# A minibinder against the C-terminal domain of methylmalonyl-CoA mutase

The target, the C-terminal domain of a bacterial methylmalonyl-CoA mutase: MEKKIRVLIAKPGLDGHDRGAKVVSKALRDAGMEVIYTGLRQTPEQIVKAAIQEDVDVIGLSILSGAHMSICKKVLDLMEENGIENIPVFVGGIIPEDDARELKKMGIKEVFGPGTPLSKIVERIKGLFAEV

The starting design, a 93-residue minibinder: DEYREVENENVKRVVEIAREVVKKYSAEELEKNGLPLKIVVNGIEYSVSVYVYERYGKYRIRVLIEDDKNLYVVDMALEDFRAGKPFKIYKVQ

Predicted complex (target, then binder):
């Protein structure tokens, strides 16, 4: 397939800290991906609706508020309800190691801390969609 | 992993000021709305965001503190924060 990887980047909940999400979005675009950035304070319902409408390959959530366990649970549940549970979900933000392990058990593909190099994020997403 | 515990007297004062303001709000109000603050200590303006969230049926509080270059976080049980218990400040890389 010669299609660009389509990535939805979202900041759910009350989180107003969007610089990291914007910087990640730019890095993904520079790497040849198509990025839809939803903006601030999206509900899990809005995120899942956008993922379906935009026919995305990946969902990236940026969460600094501490509410990552409940938000991620809701997003994954809504994805299952809507038949898109096969789309990998990546989570970035201020997420303790124990919570990161629990999120992965819940079905989150990868969790990135705030110090993660942009190149590592790009490589991990590209690695899921190795050129076919 | 990507956070380091730090000692920072200005940020400590910011958290103590935020603790007093938080007393004015219920856990449910903070969970629903959050609380953005601007706090000045020693001529430095900090953008502060207070969140309350539930984890395993217990409320936690997260205080994010930003200056021009740095992001700091305090995260602990809401009950302990309200009781005036000691807090740790982590600098986010």
């Amino acid at each position: 397939m010669e299609k660009k990887i389509r990535v939805l980047i979202a900041k759910p909940g009350l989180d107003g800290h969007d610089r990291g999400a914007k910087v990640v979005s730019k890095a993904l675009r520079d790497a040849g991906m198509e990025v839809i950035y939803t903006g601030l304070r999206q509900t899990p319902e809005q995120i899942v609706k956008a993922a379906i409408q935009e026919d995305v390959d990946v969902i990236g959530l940026s969460i600094l508020s501490g509410a990552h366990m409940s938000i991620c649970k809701k997003v994954l549940d809504l994805m299952e309800e809507n038949g898109i549970e096969n789309i990998p979900v990546f989570v970035g933000g201020i997420i303790p190691e124990d919570d990161a392990r629990e999120l992965k058990k819940m079905g989150i593909k990868e969790v990135f801390g705030p110090g993660t190099p942009l190149s590592k994020i790009v490589e991990r997403i590209k690695g899921l969609f190795a050129e076919v | 992993d990507e956070y380091r515990e730090v000692e920072n007297e200005n940020v400590k004062r910011v958290v103590e000021i935020a603790r007093e303001v938080v007393k004015k709000y219920s856990a449910e109000e903070l969970e629903k709305n959050g609380l953005p603050l601007k706090i000045v200590v020693n001529g430095i303006e900090y953008s502060v965001s207070v969140y309350v969230y539930e984890r395993y049926g217990k409320y936690r509080i997260r205080v994010l503190i930003e200056d021009d270059k740095n992001l700091y976080v305090v995260d602990m049980a809401l009950e302990d924060f309200r009781a005036g218990k000691p807090f740790k400040i982590y600098k986010v890389q």

The site consisted mostly of target loops, around L14–H17, L64–A67, I94–P96 and G113–T116, with R19, D98 and D99 contributed by helices. The binder faced it mainly with side chains from its β-strands. All structures and outcomes here were computed rather than measured, so every statement about binding is a prediction. Each variant added one mutation to the running best, initially the starting design, and was compared with it.

## The N-terminus and the contact with target H17

E2N changed a binder loop residue that lay against target G113, P114 and G115 and hydrogen-bonded to the G115 backbone. Predicted binding was essentially unchanged, and the mutation was not kept. Asparagine still reached G113 and P114 but lost G115, suggesting that the hydrogen bond contributed little.

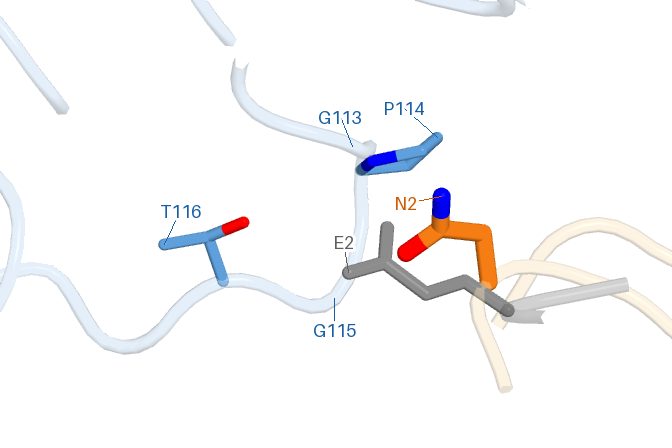
E2N beside target G113–T116, with the old side chain in gray, the new one in orange and target residues in blue. The close-ups each come from a single predicted structure, whose polar contacts are dashed; the discussion ignores those that don't recur across predictions.

E66T shortened a glutamate on binder strand 4 that hydrogen-bonded to target H17. The predicted effect was neutral, and E66 stayed. Threonine made no consistent contact with the target, so this bond also seemed dispensable in the starting design.

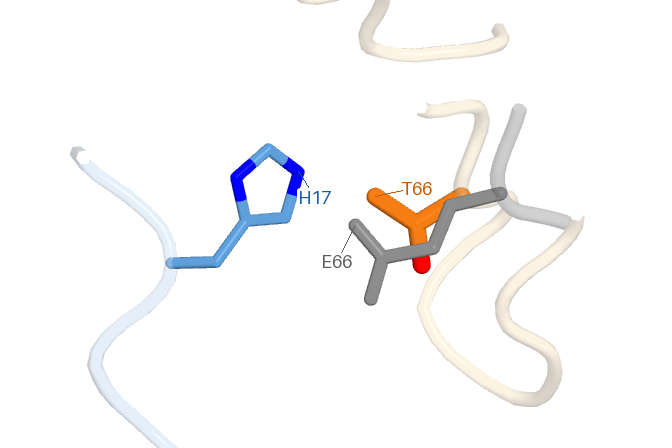
E66T with target H17.

## Binder helix 2 and target L14

N33L put a hydrophobic side chain on binder helix 2, where asparagine had only grazed target L14. The modelled interface neither improved nor deteriorated. Leucine remained just as peripheral, and although binder Y51 gained a hydrogen bond to target H17, the running best did not change.

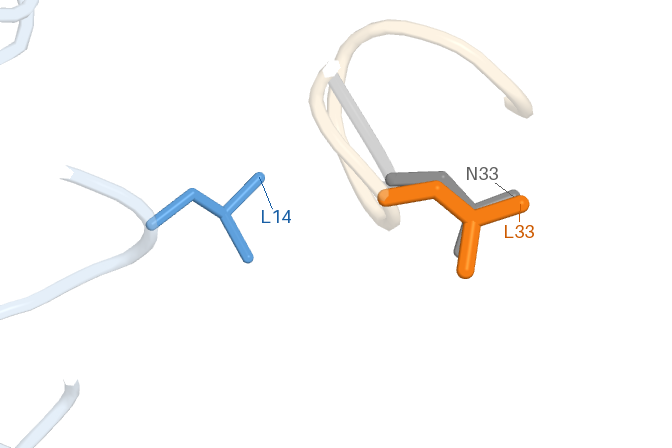
N33L with target L14.

N33D gave the same marginal position a negative charge with almost no change in shape. There was no predicted gain or loss, and N33 was retained. Aspartate also scarcely reached target L14, so the position was probably too far out for its chemistry to matter.

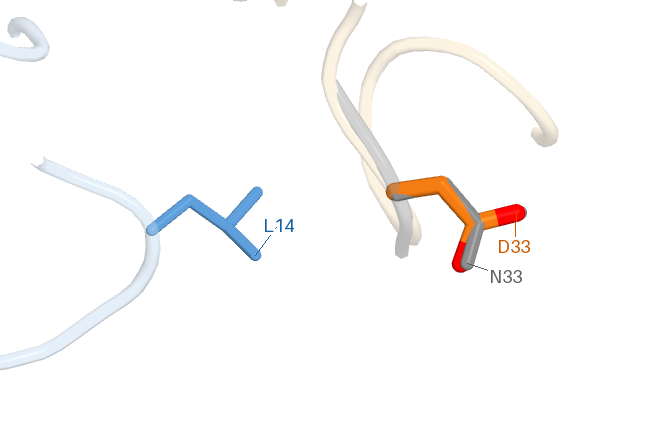
N33D with target L14.

E31D trimmed another residue of binder helix 2 at the fringe of target L14. Predicted binding held level, and the mutation was set aside. The shorter acid preserved both the charge and the faint contact.

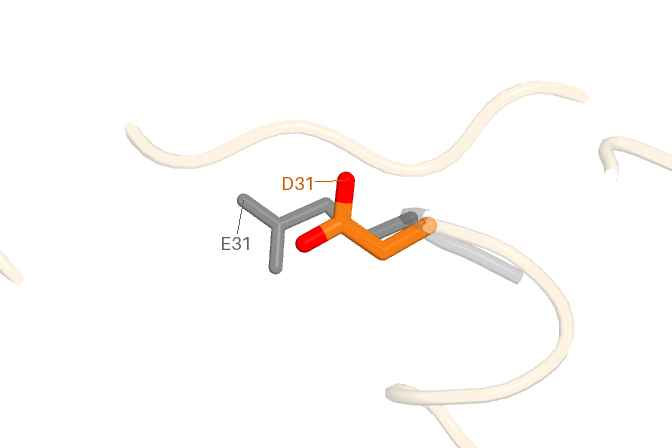
E31D, with no target residue near enough to be drawn.

## The sheet facing target L14–R19

Y51N replaced a tyrosine on binder strand 3 that rested against target L14, D15 and S65. The mutation was predicted to boost binding, and this variant became the running best. Asparagine touched only S65, but binder S49 gained a hydrogen bond to target H17, binder L64 reached target D15, and binder E66 met target R19. Removing the bulky ring may have let the neighbouring side chains settle against the target, outweighing a lost contact between binder V92 and target I94.

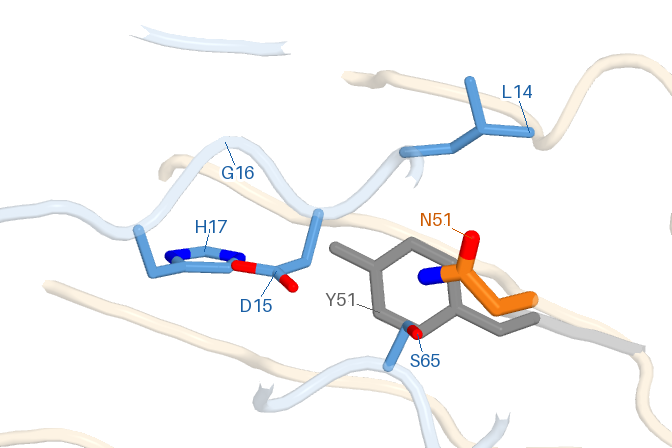
Y51N with target L14–H17 and S65.

L64Q placed an amide on binder strand 4, where leucine had nestled among target D15, H17 and the target's own L64. The modelled interface deteriorated, so the leucine stayed. Glutamine hydrogen-bonded to D15 and still touched the other two, but binder E2 and V92 both lost target P114. The new bond probably failed to repay the cost of burying a polar group.

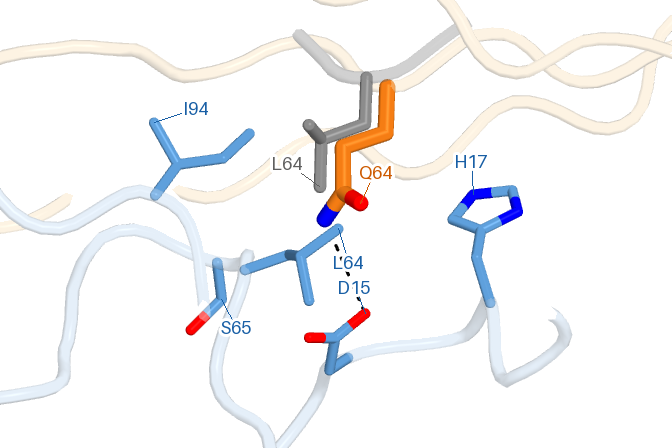
Binder L64Q among target D15, H17, L64, S65 and I94.

L71R introduced a positive charge on binder strand 5, replacing a leucine in contact with target H17. The result was a predicted loss, and the variant was dropped. Arginine reached target L64 but lay close to target R19, which lost its contacts with binder E66 and the backbone of binder D67. Repulsion between the two arginines was the likely cause.

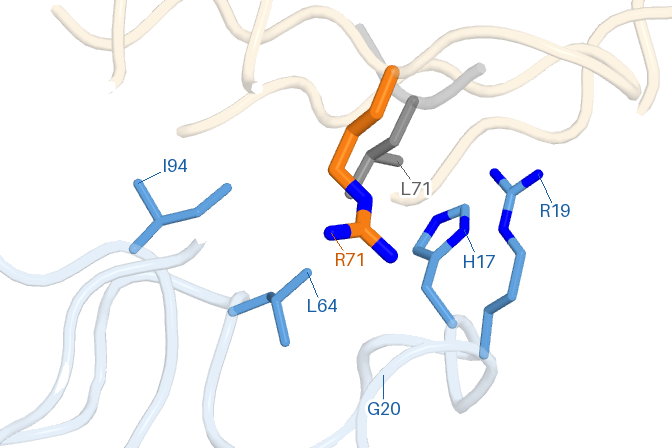
L71R with target H17, R19, G20, L64 and I94.

## The tip of the binder chain

D1S removed the acidic side chain of the binder's first residue, which had no persistent contact with the target. The predicted effect was positive, and D1S joined Y51N in the running best. Serine made no lasting contact either, so the contacts did not explain the gain.

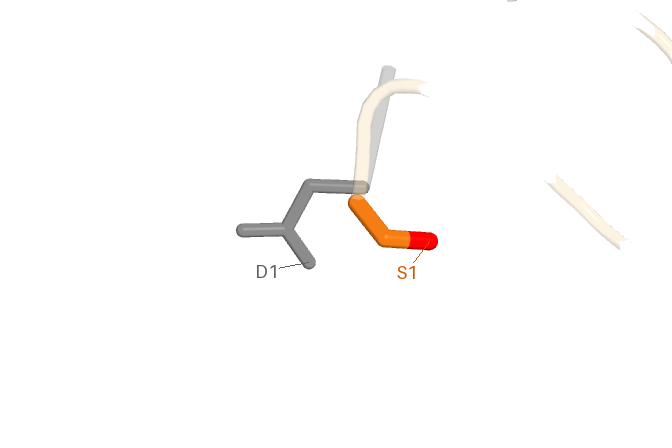
D1S, with no target residue close enough to show.

## Along binder strands 3 and 4

S49K put a long, charged side chain on binder strand 3, where serine hydrogen-bonded to target H17. It was predicted to diminish binding sharply and was rejected. Lysine lay against target G16 instead, while binder L64 lost target D15, binder Y3 lost target P114, and binder R55 lost its salt bridge to target D98. Such scattered changes suggested that accommodating lysine shifted the whole binder.

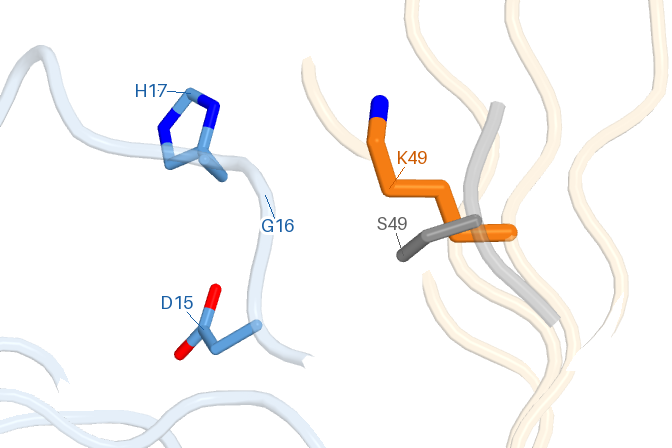
S49K beside target D15, G16 and H17.

R55H, farther along that strand, replaced the binder arginine that formed salt bridges with target D98 and D99. Predicted binding stayed about the same, and R55 remained. Histidine touched and hydrogen-bonded to D99, while binder S49 and L64 lost their contacts with target H17. A polar partner may have been enough for this acidic patch.

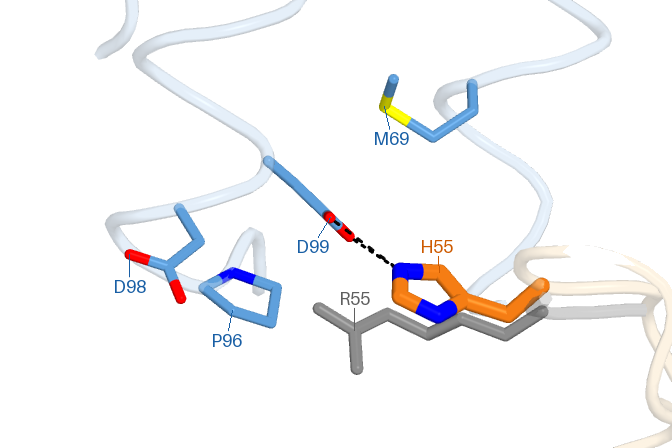
R55H with target M69, P96, D98 and D99.

S47D added a carboxylate to binder strand 3 at a serine that only brushed target H17. The predicted effect was negligible, and the mutation was not carried forward. Aspartate engaged H17 no better, apparently lying too far away to form a useful bond.

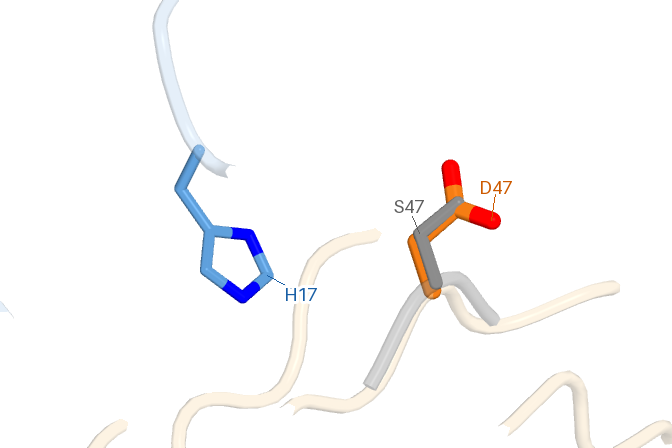
S47D with target H17.

R62L exchanged an arginine on binder strand 4 that hydrogen-bonded to the backbones of target L64 and I94 and lay against target S65, G66 and I94. The predicted loss was large, and R62 was kept. The variant could not be placed reliably on the target, leaving no new contacts to interpret. A leucine side chain cannot donate hydrogen bonds, so it plausibly broke a bridge between two target loops.

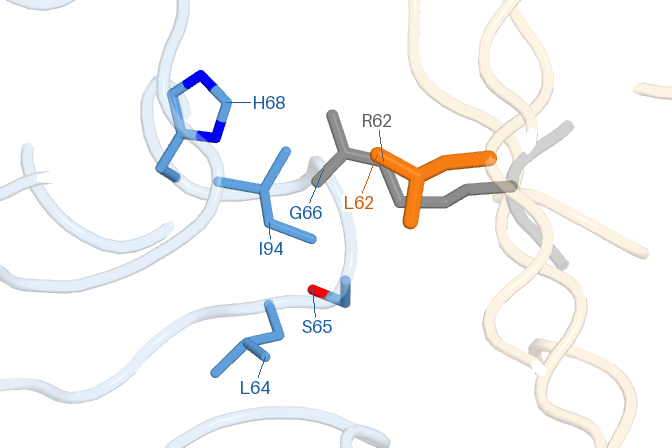
R62L with target L64, S65, G66, H68 and I94.

## The helical edge

K32S removed a positive charge from binder helix 2, where lysine made only glancing contact with target L14. The modelled interface was about as good as before, and the running best stood. Serine was equally marginal, consistent with the indifference of binder positions 31 and 33.

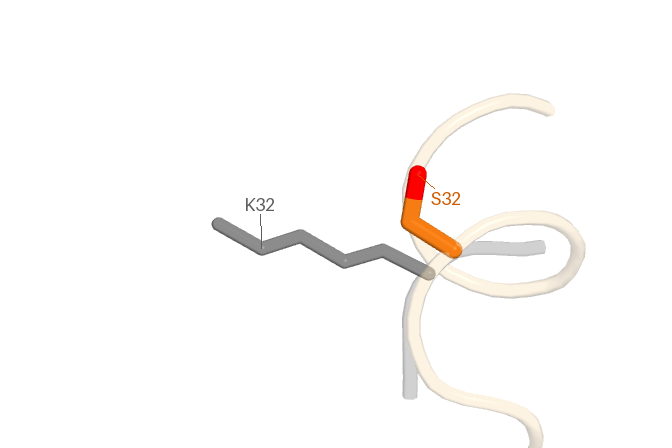
K32S, with no target residue within drawing range.

## The target loops around S65 and I94

R62Q substituted a neutral hydrogen-bond donor for the binder arginine that spanned the backbones of target L64 and I94. The predicted effect was strongly negative, and the variant was discarded. As with leucine, no reliable bound arrangement emerged. Polarity alone seemed insufficient, and the site probably required arginine's reach, its charge or its broad guanidinium group.

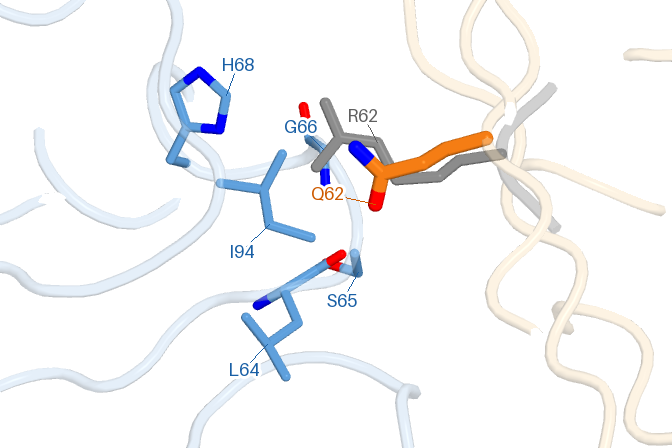
R62Q with target L64, S65, G66, H68 and I94.

N51V placed a branched hydrophobic residue on binder strand 3, where asparagine touched target S65. It was predicted to diminish binding, so N51 stayed. Valine kept S65 and added target L14, and other binder residues gained contacts with target R19 and I94. Since tyrosine and valine both touched L14 and both fared worse than asparagine, the position may have favored a side chain that was polar as well as small.

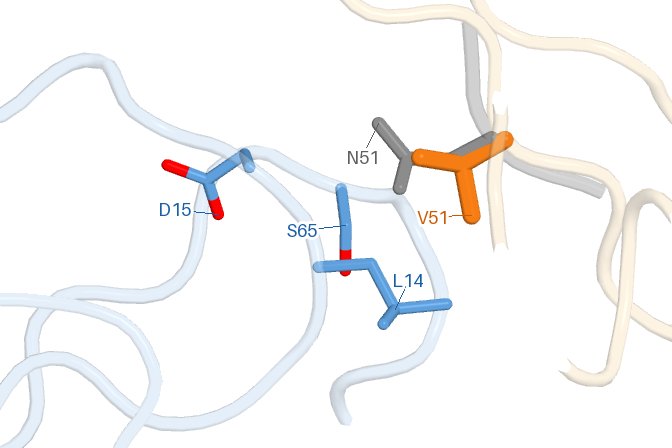
N51V with target L14, D15 and S65.

Y3W enlarged an aromatic residue on binder strand 1 that sat against target I94 and P114. The modelled interface deteriorated, and tyrosine was retained. Tryptophan kept I94 but lost P114, perhaps because the larger ring system could not fit against both loops at once.

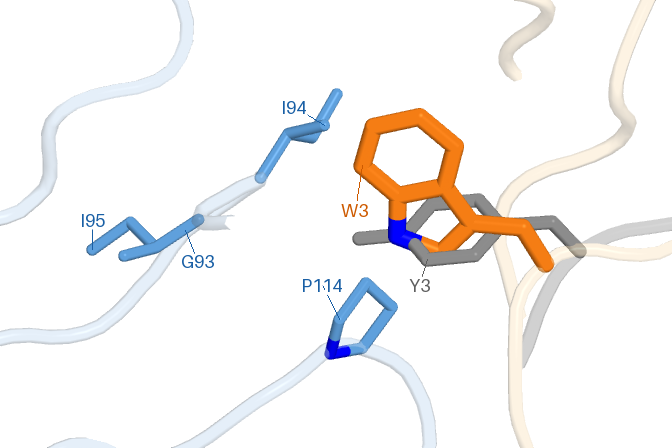
Y3W with target G93, I94, I95 and P114.

## The interface as a whole

The best design overall carried D1S and Y51N. Its interface was modelled with confidence, and its predicted binding was far better than that of the start.

Its sequence: SEYREVENENVKRVVEIAREVVKKYSAEELEKNGLPLKIVVNGIEYSVSVNVYERYGKYRIRVLIEDDKNLYVVDMALEDFRAGKPFKIYKVQ

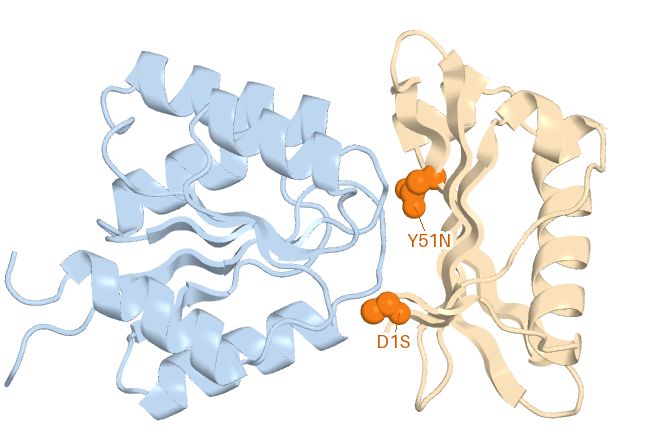
The final complex, with the target in pale blue, the binder in pale orange and the side chains that differ from the start as orange spheres.

Above all, the predictions favored arginine at binder position 62, bridging the backbones of target L64 and I94. Facing the target's L14–H17 loop and S65, they favored small polar side chains at binder positions 49 and 51, with leucines at 64 and 71. Against target I94 and P114, tyrosine suited binder position 3 better than tryptophan.

The target's D98–D99 patch accepted either arginine or histidine at binder position 55. Binder Y53 covered target G66 and A67 but was never varied, and binder E66, which ended in a salt bridge with target R19, was varied only before that contact appeared. Binder positions 2, 31–33 and 47 tolerated the substitutions tried.

The predictions argued against replacing binder R62, putting a long charged residue at 49, burying an amide at 64, or bringing a positive charge near target R19. They also gave little reason to pursue extra hydrophobic contact with target L14, since binder position 51 did best with the residue that left it alone.